# A minibinder against an excisionase-family DNA-binding domain

The starting design was a helical minibinder of 91 residues, and modelling could not say with confidence how it sat on its target, the DNA-binding domain of an excisionase-family protein from Ruegeria.

Target sequence: MSAPIPTPNQSSDLSVKETCRELQVSPSTVWRWLGSGELSGYKTGRVTRIDRASIDAFKARNRIQPSEASDAA

Starting binder: SNPAASAADEDAEHEKIRERIAEEAYGGDEDFKLEIGGKFYKYVQAIKKKNRDKVNAEVIEEALKEIVKKSKGMSDDEVLKYIDKVIEEAR

The predicted pose of the binder on its target:
Amino acid sequence: MSAPIPTPNQSSDLSVKETCRELQVSPSTVWRWLGSGELSGYKTGRVTRIDRASIDAFKARNRIQPSEASDAA
Amino acid sequence: SNPAASAADEDAEHEKIRERIAEEAYGGDEDFKLEIGGKFYKYVQAIKKKNRDKVNAEVIEEALKEIVKKSKGMSDDEVLKYIDKVIEEAR
Repeated sequence: MSAPIPTPNQSSDLSVKETCRELQVSPSTVWRWLGSGELSGYKTGRVTRIDRASIDAFKARNRIQPSEASDAA
Repeated sequence: SNPAASAADEDAEHEKIRERIAEEAYGGDEDFKLEIGGKFYKYVQAIKKKNRDKVNAEVIEEALKEIVKKSKGMSDDEVLKYIDKVIEEAR
């Protein structure tokens, strides 16, 4: 079953704070990834929001393969 | 200094400076403070790219405090636009 192409959804998109919490990184890391394009977002007024789809794609792109993680158990 | 072990420590120190100054000056609104922190990050990136070896914690702190001083009395929206201008000028 193919998932639909994710579309922007402001109610499920994240603030910078929420993104930090979900990805367990600092705000500086979030800003760096927005600047490099590893995450995508937009402004609503003066507030930055991060696309849910880009967070999901980031996680998929950066998954640790089972063989890479086996040493860590 | 500890050159081999300290690159990650330096980045963390610089992040703490950015976050502290954003909190001290703009911490009344957490979302606004975080937006300021993002702009501080971009500004520090810009000045590091021009003068990587000359940008240390003291230079960063002074540069960010200058932004706070020059933005006194501005509305939140004016502060954000002012910092964007400072970033563009630093690039």

Every structure here was predicted, and every change in binding was computed from those structures, not measured. Each round applied one or more mutations to the baseline, meaning the best design up to that point, and was judged against it.

## Helix 2 and other binder sites

Round 1 put alanine in place of Leu34, in the binder's second helix. With the baseline's placement uncertain, neither this leucine nor any other starting residue had identifiable partners on the target. Predicted affinity decreased. The mutant had no reliable placement either, so a loss of useful nonpolar surface was only a guess.

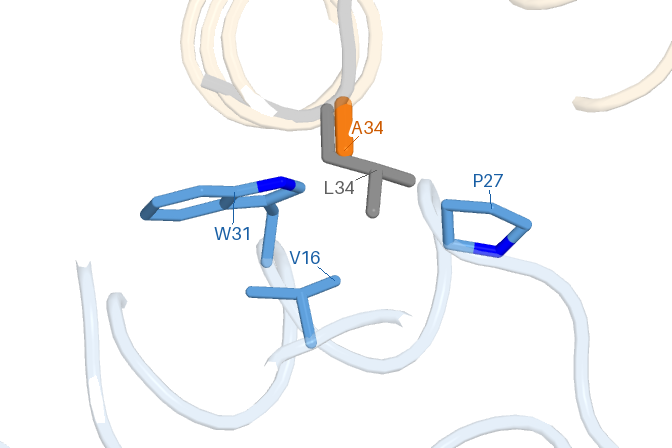
Alanine (orange) in place of Leu34 (gray), with target Val16, Pro27 and Trp31 in blue and the old binder overlaid on the new pose. Only one of the repeated predictions is pictured each time, with dashes for its possible hydrogen bonds; a bond that most other predictions lack is treated as absent in the text.

Round 2 combined aspartate in place of Glu30 with tryptophan in place of Glu35, both in helix 2. The pair was predicted to impair binding. One acid had been shortened and another traded for a bulky ring, but without a dependable pose their effects could not be traced.

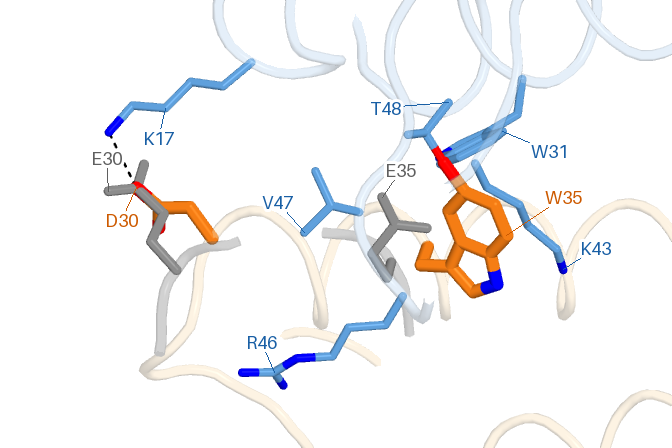
Tryptophan in place of Glu35 and aspartate in place of Glu30, with target Lys17, Lys43, Arg46 and Thr48.

In round 3, helix 2 received aspartate in place of Glu35 and tyrosine in place of Lys39. This design ranked lower, and its placement stayed uncertain. Either the shorter acid or the exchange of a positive charge for a ring could have been responsible.

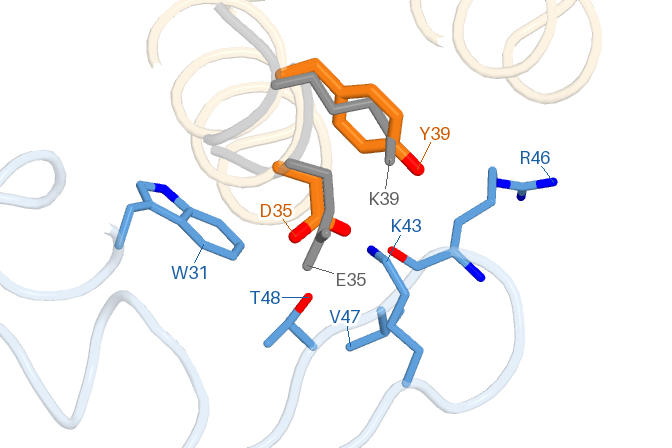
Aspartate in place of Glu35 and tyrosine in place of Lys39, with target Trp31, Lys43, Arg46 and Thr48.

Round 4 tested tyrosine in place of Glu35 on its own. The mutation was predicted to be harmful. No trustworthy contacts emerged to show whether the missing charge or the added bulk mattered more.

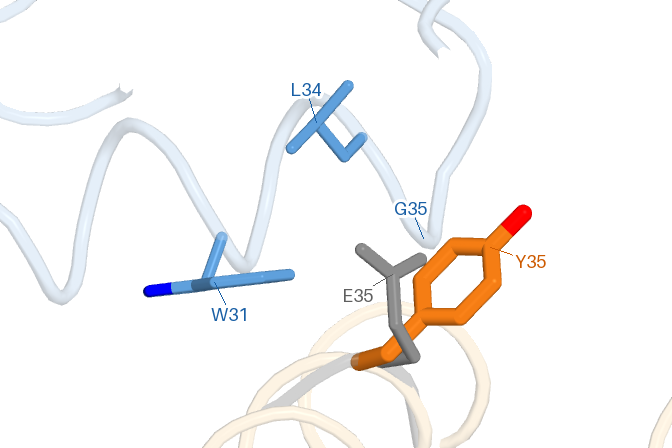
Tyrosine in place of Glu35, with the target's Trp31, Leu34 and Gly35 and the old binder overlaid on the new pose.

Round 5 introduced lysine in place of Glu30, reversing a charge, and valine in place of Leu80, shrinking a nonpolar side chain in helix 4. Predicted affinity was lower. The pose remained unresolved, and neither mutation could be singled out.

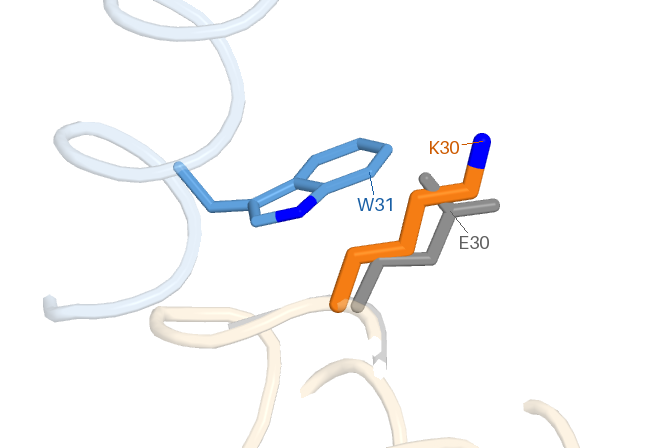
Lysine in place of Glu30, with target Trp31 and the old binder overlaid on the new pose.

Round 6 paired leucine in place of Glu30 with alanine in place of Leu34. The design ranked lower, again without a clear placement. A leucine one helical turn away apparently did not make up for the one removed.

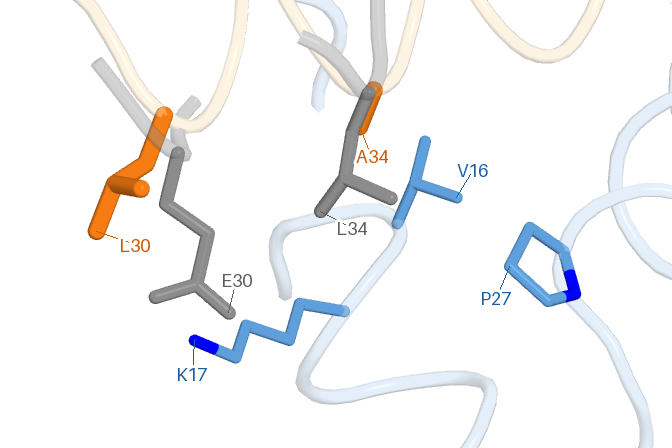
Alanine in place of Leu34 and leucine in place of Glu30, with target Val16, Lys17 and Pro27.

Round 7 brought valine in place of Tyr41, in helix 2, and glutamate in place of Asp76, in helix 4. Predicted affinity was about the same. This model did yield contacts: Val41 rested against target Ser28, and Glu76 formed a salt bridge with target Arg46. Plausible as they looked, they brought no net advantage, and the mutations were not kept.

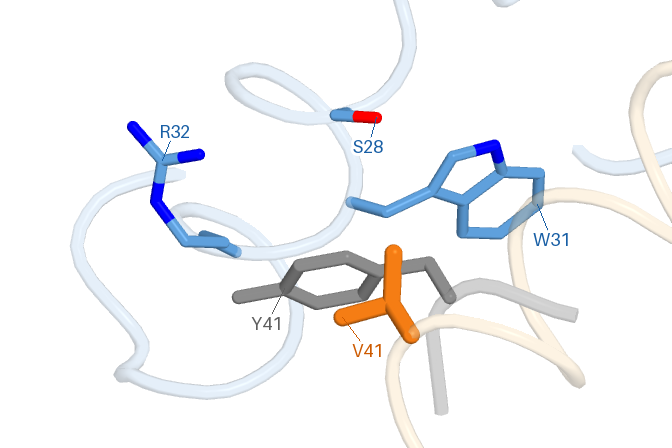
Valine in place of Tyr41, with target Ser28, Trp31 and Arg32.

Round 8 put glutamate in place of Gly28, in the binder loop leading into helix 2. It was predicted to be harmless but offered no gain, and was set aside. The loop seemed to tolerate a charged side chain, although the docking was still ambiguous.

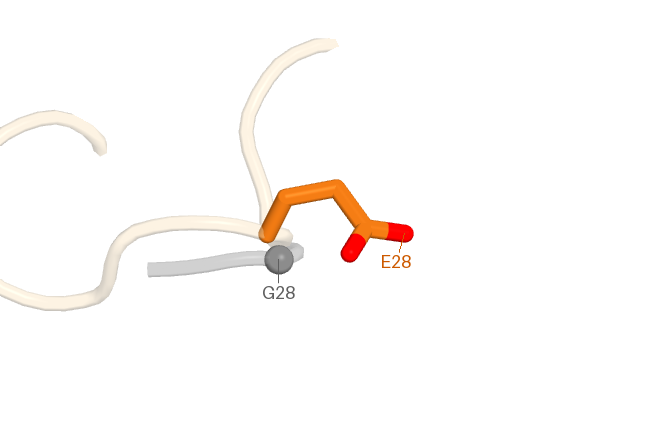
Glutamate in place of Gly28, with no target residue near enough to draw.

Round 9 combined isoleucine in place of Val55, in another binder loop, with glutamine in place of Asp76. Predicted affinity decreased. The pair added a little bulk and removed a negative charge, but no reliable contacts explained the result.

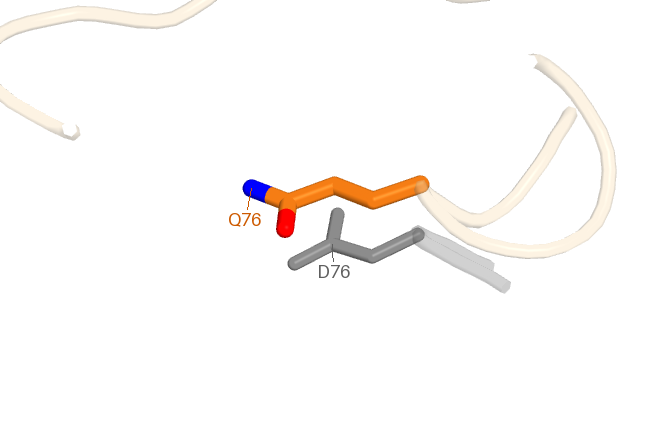
Glutamine in place of Asp76, with the old binder overlaid on the new pose and no target residue near enough to draw.

In round 10, helix 2 received tryptophan in place of Gly38. This was predicted to impair binding. The largest side chain may have crowded a spot that previously had none, though the pose was too uncertain to tell.

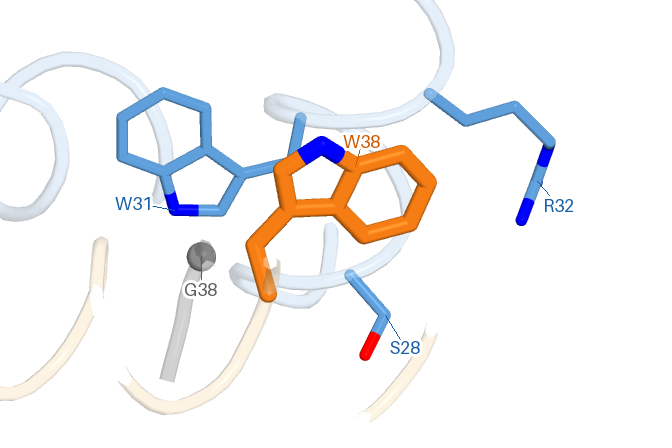
Tryptophan in place of Gly38, with target Ser28, Trp31 and Arg32.

Round 11 tried isoleucine in place of Glu35. The mutant ranked lower and found no settled position on the target. Isoleucine's side chain can form neither salt bridges nor hydrogen bonds, which may have mattered here.

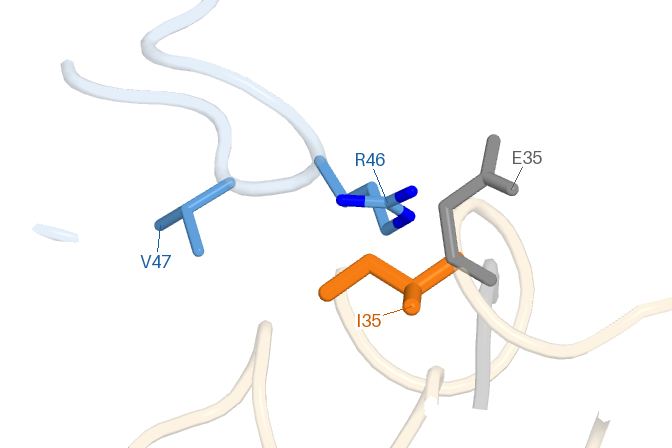
Isoleucine in place of Glu35, with target Arg46 and Val47 and the old binder overlaid on the new pose.

Round 12 used methionine in place of Glu35, a similarly flexible side chain with no charge. Predicted affinity was lower and the pose undetermined, leaving the starting design as the baseline. Together, the variants suggested that position 35 needed glutamate's combination of charge and reach, although aspartate and tryptophan had been tested only alongside other mutations.

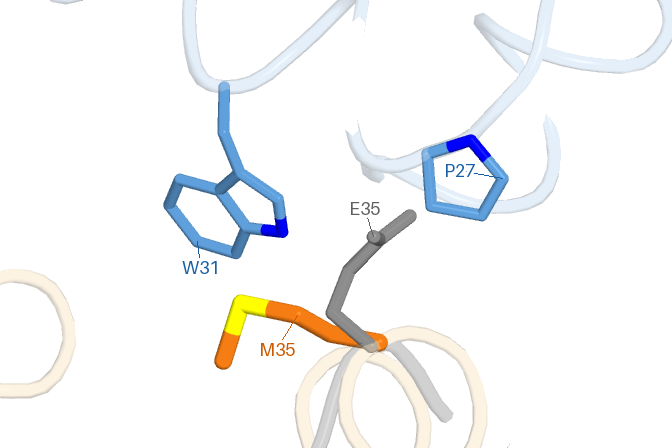
Methionine in place of Glu35, with target Pro27 and Trp31 and the old binder overlaid on the new pose.

## Position 15 in helix 1

Round 13 put aspartate in place of Glu15, a helix 1 residue with no assignable target partners. Predicted affinity increased greatly, and the mutant became the baseline. The binder now had a defined placement, with Asp15 lying against target Ser28 and forming a salt bridge with target Arg32.

Aspartate keeps glutamate's charge but is one methylene shorter and less flexible. It may have held its carboxylate at a better distance from these target residues, which lie about one helical turn apart. With no reliable earlier pose for comparison, that explanation remained tentative.

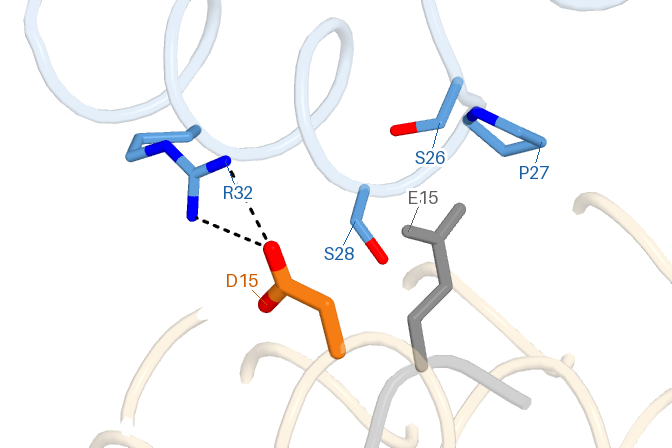
Aspartate in place of Glu15, with target Ser26, Pro27, Ser28 and Arg32.

## Helices 2 and 4 against the target

Round 14 combined arginine in place of Lys49, in helix 2, with phenylalanine in place of Leu80, in helix 4. Lys49 had no lasting contact with the target, while Leu80 leaned on target Arg46. The pair was predicted to improve binding, and both mutations were carried forward.

Arg49 likewise found no steady partner, and Phe80 kept the contact with target Arg46. An aromatic ring offers a broad face to arginine's flat, positively charged end, making phenylalanine a plausible contributor. Neither mutation was tested alone, however, so the gain belonged to the pair.

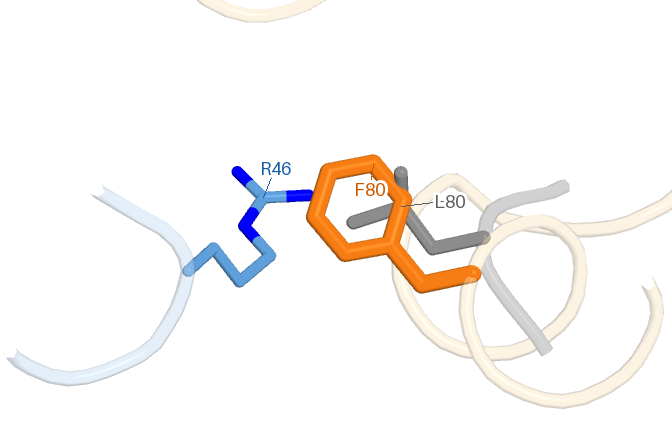
Phenylalanine in place of Leu80, with target Arg46.

Round 15 introduced tyrosine in place of Phe32 and isoleucine in place of Gly37, both in helix 2. Phe32 had only grazed target Arg46, and Gly37 had just brushed target Trp31. The design ranked higher and became the baseline.

Tyr32 made no persistent target contact, whereas Ile37 settled against target Pro27. Elsewhere, binder Leu34 gained contact with target Val16, and binder Arg18 lost its hydrogen bond to target Ser28. Replacing glycine could have filled a gap beside the nonpolar proline ring and steadied the helix, though a contribution from the tyrosine could not be excluded.

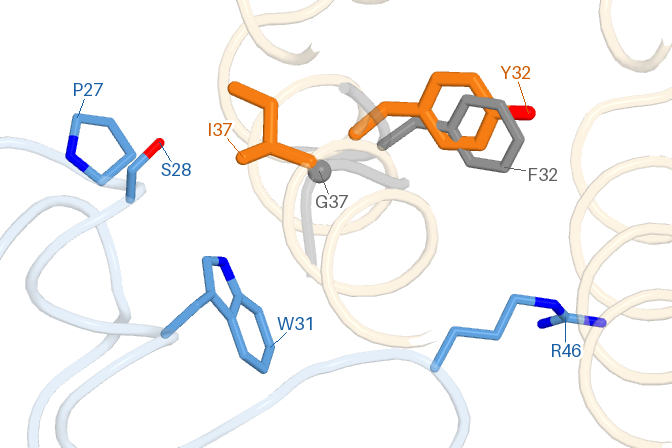
Isoleucine in place of Gly37 and tyrosine in place of Phe32, with target Pro27, Ser28, Trp31 and Arg46.

Round 16 tested alanine in place of Leu34 on this baseline. The leucine had nestled against target Val16, Lys17 and Pro27, with its backbone hydrogen-bonded to target Trp31. Predicted affinity decreased sharply, so leucine stayed.

Ala34 retained the backbone hydrogen bond and still touched target Val16, but no longer packed against Lys17 or Pro27. A methyl group was probably too small to cover this patch, where the proline ring and lysine's hydrocarbon stem offer nonpolar surface. That reading also fitted the lower rankings in rounds 1 and 6.

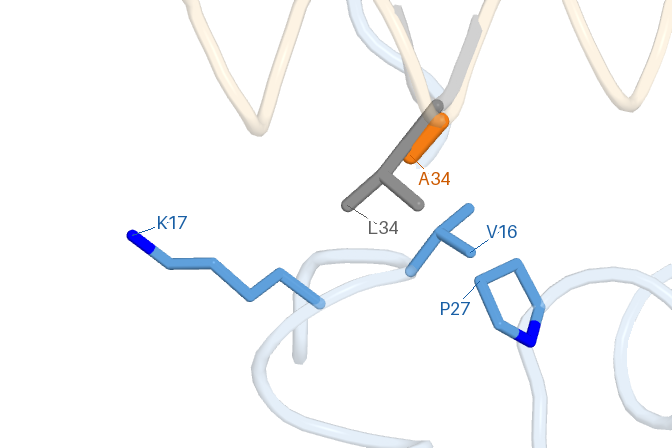
Alanine in place of Leu34, with target Val16, Lys17 and Pro27.

## Helix 1 beside target Ser28 and Arg32

Round 17 paired methionine in place of Arg18 with aspartate in place of Glu19. Arg18 had sat near the similarly charged target Arg32, while Glu19 had hydrogen-bonded to the backbone and side chain of target Ser28. The combination was predicted to be very harmful and was dropped.

Met18 only skimmed target Ser28. Asp19 kept the bond to that serine's side chain but lost the bond to its backbone, while the backbone of binder Asp15 gained a hydrogen bond to the serine. Any relief of charge repulsion seemed to be outweighed, perhaps by the shortened reach at position 19.

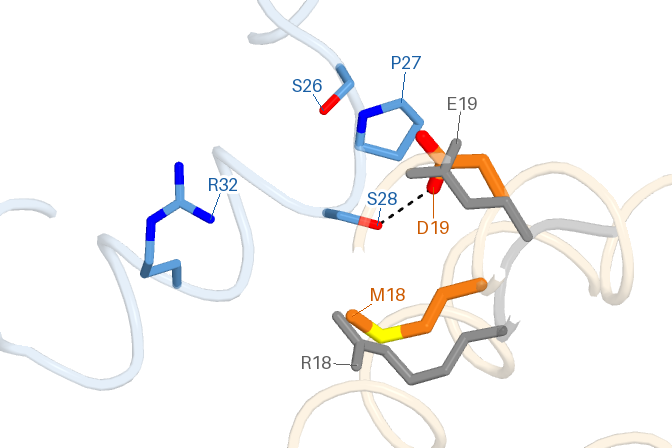
Aspartate in place of Glu19 and methionine in place of Arg18, with target Ser26, Pro27, Ser28 and Arg32.

Round 18 isolated aspartate in place of Glu19, shortening the acid that held target Ser28 while leaving binder Arg18 intact. The design ranked far lower and was not kept. Asp19 again bonded to the serine's side chain but not its backbone. New packing of binder Glu35 against target Arg46, and of binder Ile37 against target Trp31, did not compensate.

The same shortening that was predicted to be helpful at position 15 was thus costly a turn away. Position 19 probably needed the extra methylene to reach the target's backbone.

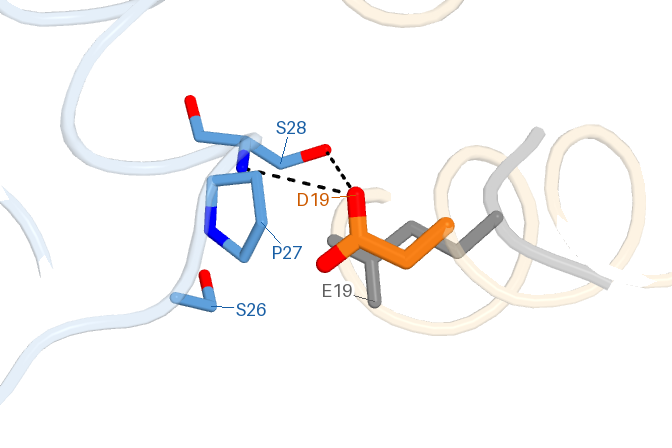
Aspartate in place of Glu19, with target Ser26, Pro27 and Ser28.

Round 19 put threonine in place of Glu19, exchanging the acid bonded to target Ser28 for a short, neutral side chain with a hydroxyl. Predicted affinity was far lower. Thr19 made only glancing contact with the serine. Binder Asp15 also lost its salt bridge to target Arg32, and binder Arg18 no longer lay near that arginine. Glu19 therefore seemed to help position this whole stretch of helix 1.

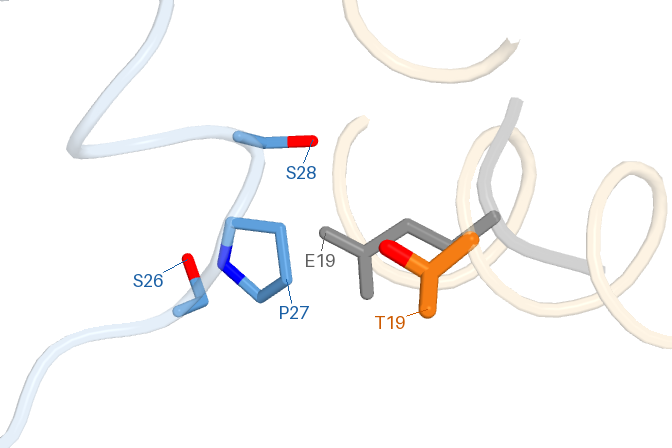
Threonine in place of Glu19, with target Ser26, Pro27 and Ser28.

## The whole interface

The best design came from round 15. It carried aspartate in place of Glu15, tyrosine in place of Phe32, isoleucine in place of Gly37, arginine in place of Lys49 and phenylalanine in place of Leu80. It ranked far higher than the starting design, and its interface was predicted with confidence.

Final binder: SNPAASAADEDAEHDKIRERIAEEAYGGDEDYKLEIIGKFYKYVQAIKRKNRDKVNAEVIEEALKEIVKKSKGMSDDEVFKYIDKVIEEAR

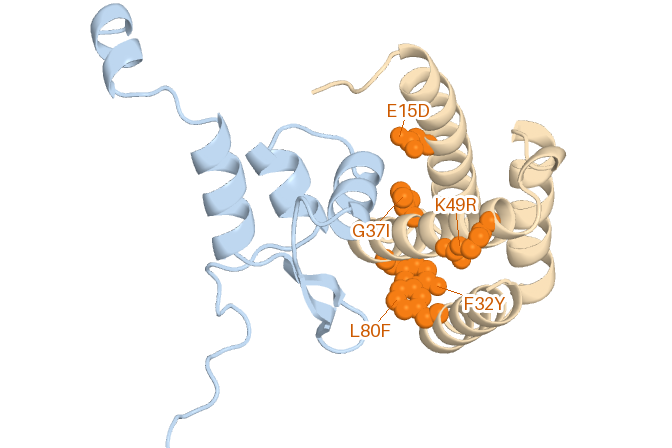
The final complex, with the target pale blue, the binder pale orange and side chains that differ from the start as orange spheres.

On helix 1, the predictions favored acids of particular lengths: a short aspartate at position 15 to pair with target Arg32, and a longer glutamate at 19 to engage the backbone and side chain of target Ser28.

On helix 2, they favored a substantial nonpolar side chain at 34, where leucine covered target Val16, Lys17 and Pro27. They also favored glutamate at 35, which in the final model formed a salt bridge with target Lys43, lay against Val47 and Thr48, and hydrogen-bonded to Thr48. Binder Ile37 against target Pro27 and, on helix 4, Phe80 against target Arg46 were each favored as part of a pair.

Other contacts were modelled but never tested in isolation. Binder Glu30 and Asp77 formed salt bridges with target Lys17 and Arg46 respectively, and binder Tyr41 rested on target Trp31 and Arg32. Binder Arg18 and Lys39 remained near the like charges of target Arg32 and Lys43, but the paired mutations that removed them ranked lower, leaving any benefit of removal unproven.

Overall, the predictions favored a nonpolar patch flanked by acids that reach this target's basic and polar groups. They argued against trimming binder Leu34, replacing Glu35, shortening Glu19 or putting a bulky ring at Gly38.